Researcher: The target is Protein Syd from Pseudoalteromonas: MSISENLQRIYTEITQLAEQKTGGAPRVFHDTEWPSPCEIPNSVENKSVAWQQVAQQGSLDKLEKALETQFPQQLKEYFASFYSDNLFANYQEHNLCLLQAWSEQDFDRLQQNITGHVLMKRRLKQADTVFFATCEEDDLLLVMDLADGSIWLEYLGKAPHHKLADSMAAFLSECKGLYYVQ

The starting minibinder is: RRRERERLEEILFALFEEDARAWLAVARPGDRRFRDEAELDEYERALRAARELNEEFHAFLQAYLAWRRR

In silico complex, binder last:
Amino acid sequence: MSISENLQRIYTEITQLAEQKTGGAPRVFHDTEWPSPCEIPNSVENKSVAWQQVAQQGSLDKLEKALETQFPQQLKEYFASFYSDNLFANYQEHNLCLLQAWSEQDFDRLQQNITGHVLMKRRLKQADTVFFATCEEDDLLLVMDLADGSIWLEYLGKAPHHKLADSMAAFLSECKGLYYVQ
Amino acid sequence: RRRERERLEEILFALFEEDARAWLAVARPGDRRFRDEAELDEYERALRAARELNEEFHAFLQAYLAWRRR
Repeated sequence: MSISENLQRIYTEITQLAEQKTGGAPRVFHDTEWPSPCEIPNSVENKSVAWQQVAQQGSLDKLEKALETQFPQQLKEYFASFYSDNLFANYQEHNLCLLQAWSEQDFDRLQQNITGHVLMKRRLKQADTVFFATCEEDDLLLVMDLADGSIWLEYLGKAPHHKLADSMAAFLSECKGLYYVQ
Repeated sequence: RRRERERLEEILFALFEEDARAWLAVARPGDRRFRDEAELDEYERALRAARELNEEFHAFLQAYLAWRRR
């Protein structure tokens, strides 16, 4: 199953949970300074807005060249397939926030964060890794090792310390969507 | 020069870590439930603070990359 198909499945699970728990689409904090094509028109209520996943046409190719590296294709698909709210999910015993780009502006922000992370890894003489999810524990990240596409736990500023999966596809295939009522 | 690069990188990575921690705080699993208006206001303040740090980090990163190319 492709990266985009896994992300769509997780989103679908989230929408099903939102429908079960609230009778409607999933909702996110409404921030007028961060407009998004994901926002469903006329749905603002109590500082929240209903949202839906939207395909995007962005690419990480320019960033890949700027960092003088080769991103695994699954990383490129992960960040560039959709605009979306972050996807909350469970993987084994971990509750996660899978980071997504909310808008074109947010996609630029994610790329700057990736740049900072890679440059910091290189200064520390650590493997190039890219974070893509947060855990409940402070400073604990999920990252992809750029050398082989494997998925690891890593504390911010440290080398990866625990392998979770051989690839993003393998990792996402075991993720199950979660929905927290706003 | 080498000393200047090292100092710029110190600032850059301090800004990166502040930005990353601020953003991680607003993205944590399970923290999206707002039991009352005070929790929502606190979340909104945290989100705006994270955004301001991100803008500062972004500006410095662009300046650093431009400086490094020269």

Modeller: Every structure and binding outcome here is a prediction from a modelled interface, not a measurement.

Researcher: Is the binder mutant with p.Glu10Asp, p.Tyr43Phe, p.Arg51Met and p.Leu61Tyr a poorer binder than the starting design?

Modeller: Yes, it is predicted to be far poorer, so the start remains our template, the best design so far. In the template's second helix, Arg51 forms a salt bridge with target Asp31, Tyr43 rests on target Phe29, and Leu61 meets target Gln112 and Thr115. Glu10, in the first helix, grazes target Arg123. Methionine cannot keep that bridge, but the mutant has no reliable pose and no single substitution can be blamed.

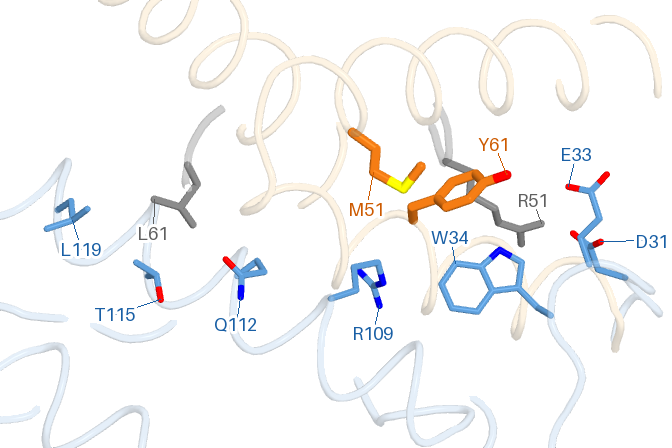
Substitutions p.Leu61Tyr and p.Arg51Met are laid onto the template's pose near target Asp31, Trp34, Gln112 and Thr115, with old side chains gray, new ones orange and target residues blue. These views use one predicted model apiece and draw its polar contacts as dashes; the discussion ignores those that don't recur across predictions.

Researcher: Would p.Glu17Ile strengthen the binder's grip?

Modeller: No, predicted binding stays roughly where it was, and the template stands. In the first helix, isoleucine keeps glutamate's contact with target Met120 and adds target Leu156. Losses elsewhere, including binder Arg21 against that same leucine, may offset the gain.

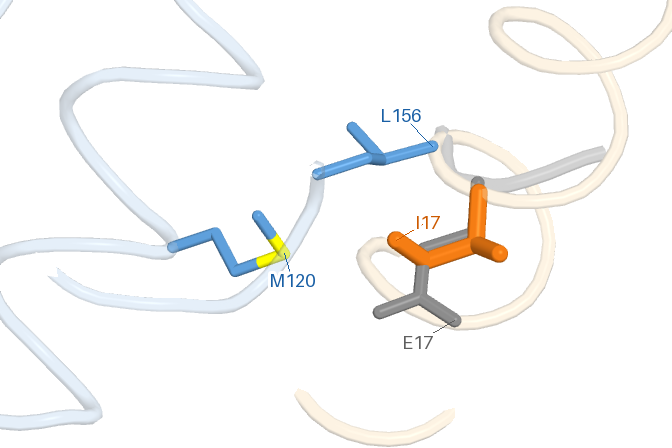
Substitution p.Glu17Ile is shown with target Met120 and Leu156.

Researcher: Could p.Phe16Thr, p.Arg32Phe, p.Leu40Val and p.Glu44Asp give a tighter hold?

Modeller: No, the expected hold is far looser, with no dependable pose. The template's Phe16 nestles from the first helix against target Gly116, His117, Met120, Phe131 and Leu156, a space threonine probably cannot fill. However, binder Arg32 also touches target Phe88, and binder Leu40 and Glu44 engage target Phe29 and Lys47, so the cause is unresolved.

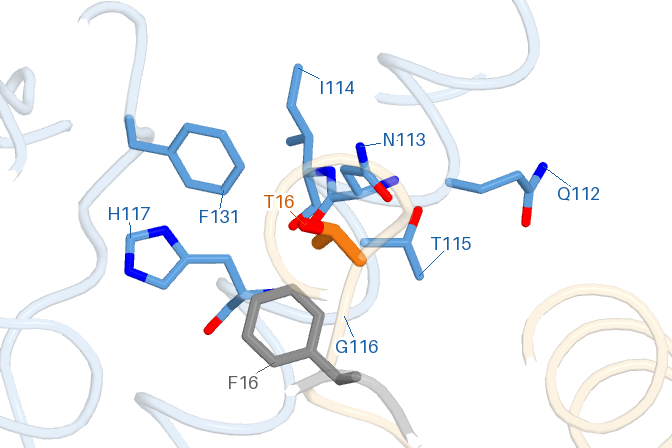
Substitution p.Phe16Thr is laid onto the template's pose near target Gly116, His117 and Phe131.

Researcher: Are p.Arg5Gln, p.Pro29Ser, p.Gly30Ala and p.Arg33Leu bad news for binding?

Modeller: Yes, predicted binding suffers badly. In the binder's loop, Pro29 covers a target patch including Phe88, Cys97 and Cys135, whereas serine makes no lasting contact. The new Ala30 reaches target Phe88, and the new Leu33 reaches target Val28 and Phe29, while binder position 5 stays unengaged. Losing proline's packing and rigidity may outweigh those additions.

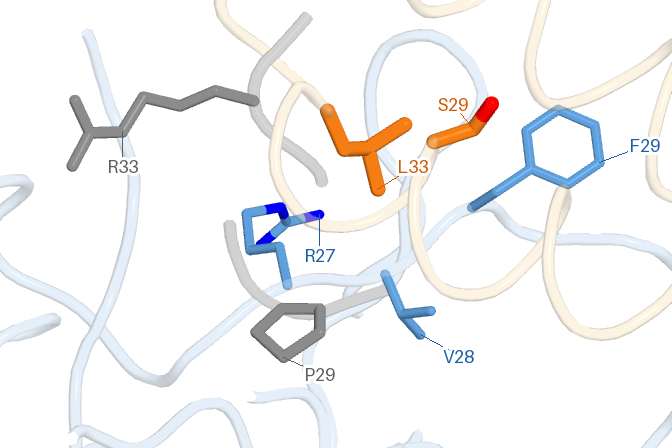
Substitutions p.Pro29Ser and p.Arg33Leu appear near target Arg27, Val28 and Phe29, with the old binder laid onto the new pose.

Researcher: What is the expected outcome of p.Arg32Met relative to the template?

Modeller: Binding is likely much impaired. This loop arginine lies against target Phe88, and methionine keeps a long chain while removing the charge. No convincing pose emerges, and the old contact alone does not explain so large a drop.

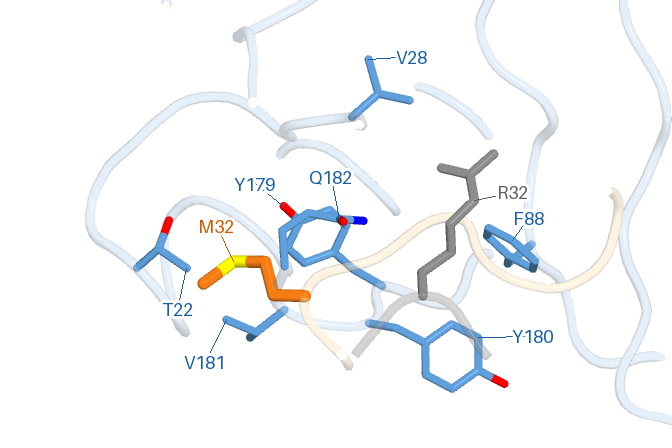
Substitution p.Arg32Met is laid onto the template's pose near target Val28, Phe88 and Tyr180.

Researcher: Does p.Arg32Tyr improve recognition of the target?

Modeller: No, predicted recognition worsens sharply, again without a reliable pose. Tyrosine could in principle replace arginine against target Phe88, but large, more hydrophobic side chains seem to suit this loop position poorly.

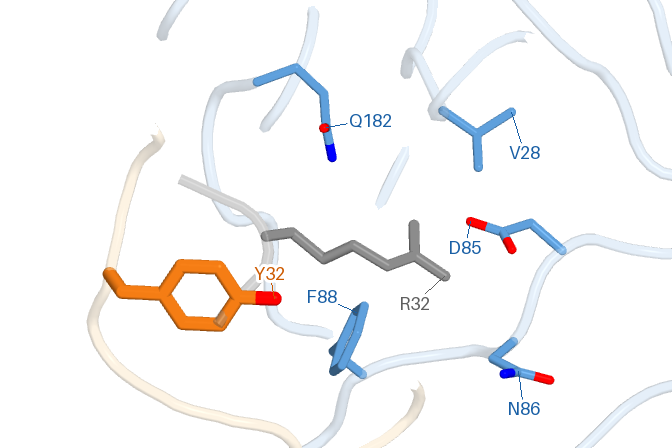
Substitution p.Arg32Tyr is laid onto the template's pose near target Asp85, Asn86 and Phe88.

Researcher: Is the p.Phe16Asn mutant a poorer binder than the template?

Modeller: Yes, it is predicted to be poorer. Asparagine retains target Gly116 but loses His117, Met120, Phe131 and Leu156. This largely hydrophobic patch apparently prefers a broad nonpolar ring to a small polar amide.

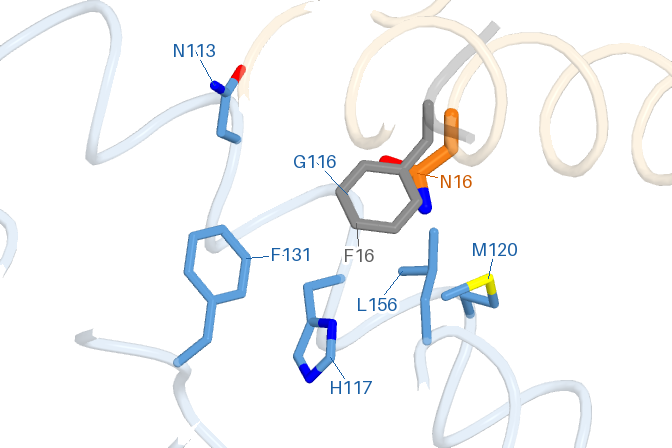
Substitution p.Phe16Asn is shown with target Gly116, His117, Met120, Phe131 and Leu156.

Researcher: Would p.His58Ser strengthen the grip?

Modeller: Yes, it strengthens predicted binding, and this mutant becomes the template. In the second helix, histidine simply leans on target Gln112, whereas serine hydrogen-bonds to it. A small hydroxyl may fit that amide better. The backbone of binder Ala27 also gains a hydrogen bond to target Thr134, though some first-helix packing is lost.

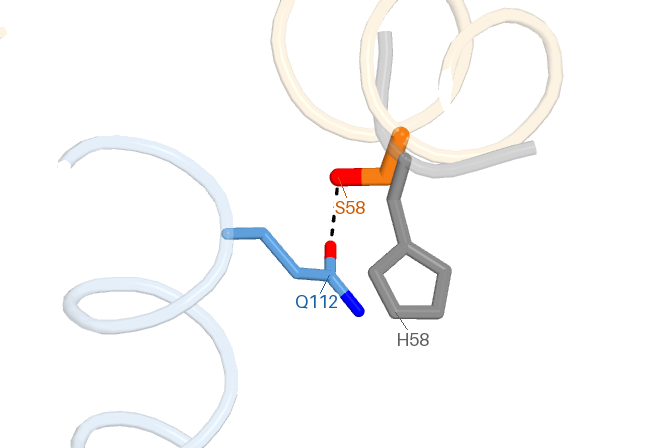
Substitution p.His58Ser is shown with target Gln112.

Researcher: Could p.Phe16Thr, p.Ala20Leu, p.Arg28Phe and p.Phe57Leu tighten the hold?

Modeller: No, the modelled hold is far looser, and no pose is trustworthy. The mutant gives up the Phe16 ring, the loop charge that pairs Arg28 with target Asp138, and the Phe57 ring against target Gln112 and Gly116. It also adds bulk where Ala20 meets target Leu156. Any of these could contribute.

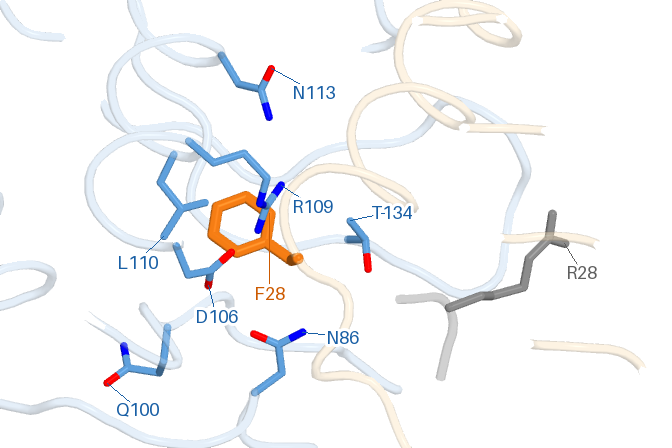
Substitution p.Arg28Phe is laid onto the template's pose near target Asn86, Arg109 and Thr134.

Researcher: Is p.Arg32Gly bad news for binding?

Modeller: No, good news: predicted binding rises, and glycine joins Ser58 in the template. Arg32 has no stable contact in the Ser58 design, and glycine only brushes target Val28, Phe29, Lys47 and Ser48. Binder Phe16 regains target Phe131 and binder Glu17 meets target Met120 and Leu156, while some contacts around the loop disappear. Glycine may let the loop bend in ways methionine and tyrosine cannot, although those mutants come from a different template.

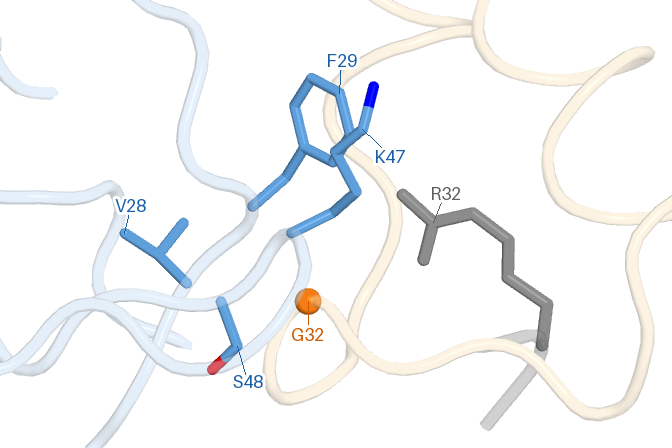
Substitution p.Arg32Gly appears near target Val28, Phe29, Lys47 and Ser48, with the old binder laid onto the new pose.

Researcher: What is the expected outcome of p.Ala20Lys, p.Arg21Ile, p.Leu24Phe and p.Arg51Gln?

Modeller: Binding is likely much impaired, with no credible pose. The template's Arg21 and Arg51 form salt bridges with target Asp139 and Asp31, which neutral replacements cannot keep. Larger side chains might also crowd the first helix, where Ala20 skims target Phe131 and Leu24 meets target Leu99 and Thr134. These effects cannot be separated.

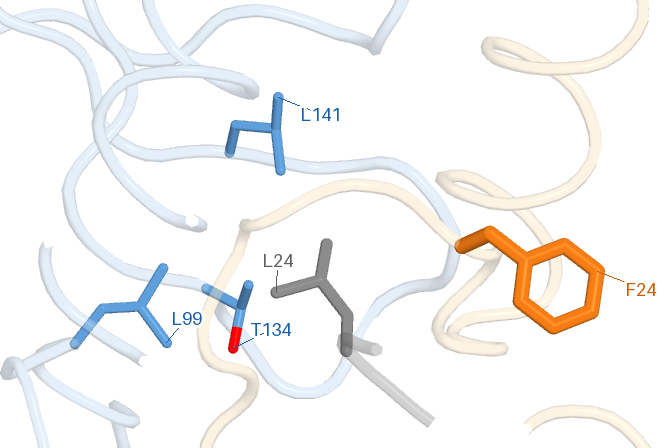
Substitution p.Leu24Phe is laid onto the template's pose near target Leu99, Thr134 and Leu141.

Researcher: Does p.Glu39Arg improve recognition?

Modeller: No, computed recognition worsens. Neither side chain makes steady contact from this second-helix position, so the effect is probably indirect. Despite some gains elsewhere, binder Asp31 loses its contacts with target Arg27 and Ser48, and binder Arg33 approaches the like-charged target Arg27.

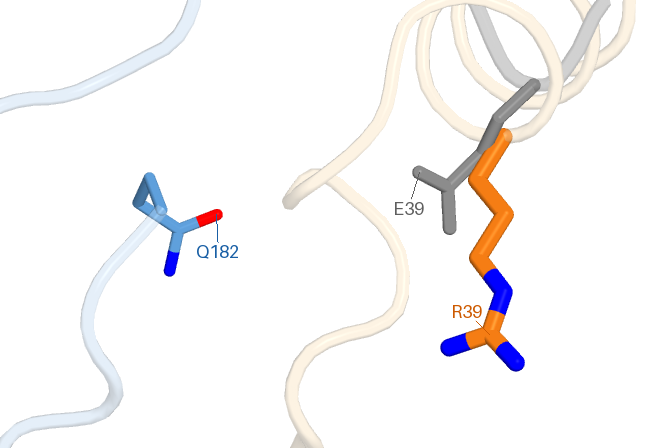
Substitution p.Glu39Arg is shown with target Gln182.

Researcher: Is the mutant with p.Glu17Ile, p.Trp23Tyr, p.Ala27Ile and p.Leu47Arg a poorer binder than the template?

Modeller: No, it is predicted to be better, and all four substitutions carry forward. In the loop, Ile27 settles against target Phe88 and Cys97, which alanine hardly reaches. In the second helix, Arg47 keeps leucine's contact with target Phe29 and adds a salt bridge to target Asp31. In the first helix, Tyr23 keeps target Arg109 and trades target Trp34 for Leu99, while Ile17 keeps glutamate's partners. Fuller packing and charge pairing plausibly help, but no substitution can take the credit alone.

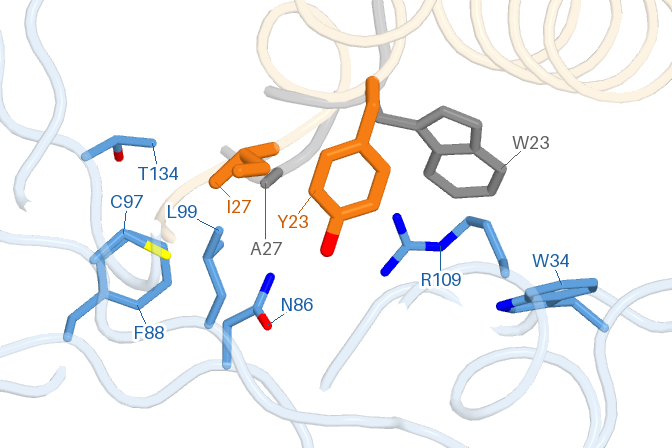
Substitutions p.Trp23Tyr and p.Ala27Ile are shown with target Trp34, Phe88, Cys97, Leu99 and Arg109.

Researcher: Would p.Arg28Tyr strengthen the grip?

Modeller: No, predicted binding stays about level, so the template keeps arginine. Here the loop's Arg28 only grazes target Phe88 and Gln182, and tyrosine likewise just skims Phe88. With the earlier salt bridge already absent, there seems little to lose.

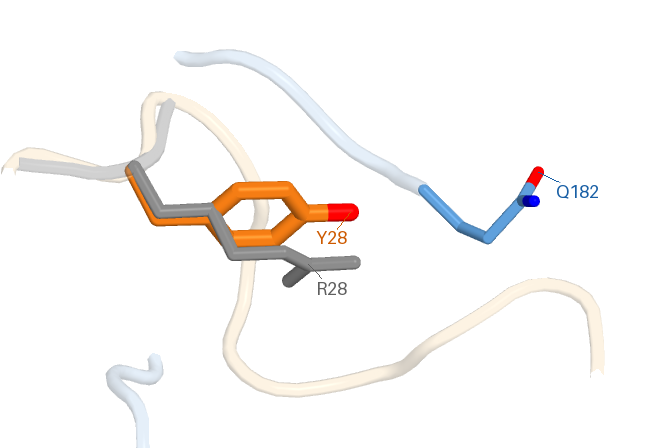
Substitution p.Arg28Tyr is shown with target Gln182.

Researcher: Could p.Leu40Val give a tighter hold?

Modeller: No, the expected hold stays similar, and the template is unchanged. Both side chains lie against target Lys47 from the second helix, so the shorter one apparently suffices.

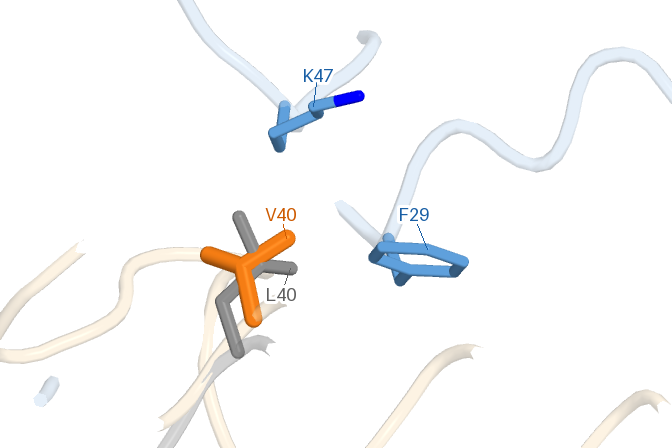
Substitution p.Leu40Val is shown with target Phe29 and Lys47.

Researcher: Which design is best overall?

Modeller: The one carrying p.Glu17Ile, p.Trp23Tyr, p.Ala27Ile, p.Arg32Gly, p.Leu47Arg and p.His58Ser. It has a confidently modelled interface and is predicted to bind far better than the start.

Its sequence is: RRRERERLEEILFALFIEDARAYLAVIRPGDGRFRDEAELDEYERARRAARELNEEFSAFLQAYLAWRRR

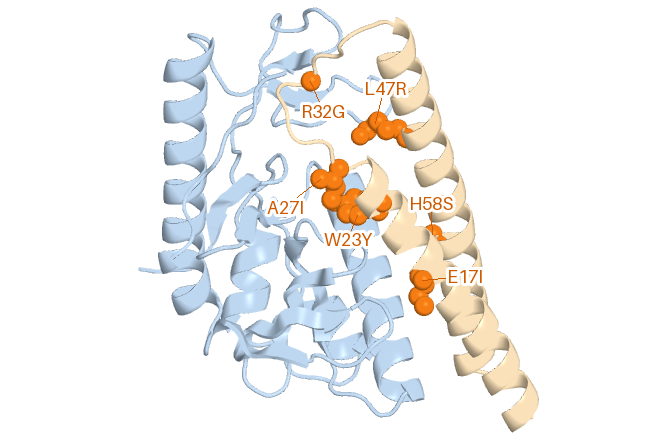
The final complex shows the target in pale blue, the binder in pale orange and the side chains that differ from the start as orange spheres.

Researcher: What does this target want from a binder?

Modeller: The predictions favor hydrophobic side chains at binder positions 13, 16 and 17, around target Met120 and Leu156, with the clearest evidence for Phe16. Binder Arg21 pairs with target Asp139, binder Arg47 and Arg51 with target Asp31, and binder Glu44 with target Lys47. Position 58 favors a small hydrogen-bonding partner for target Gln112. The binder's loop does best with Gly32, and with nonpolar Ile27 and Pro29 against target Phe88, though support for those two and for the salt bridges comes from contacts and combined substitutions.

The predictions argue against a small polar residue at binder position 16, methionine or tyrosine at 32, and arginine at 39. They also disfavor combinations that strip away established salt bridges or the packing of Pro29.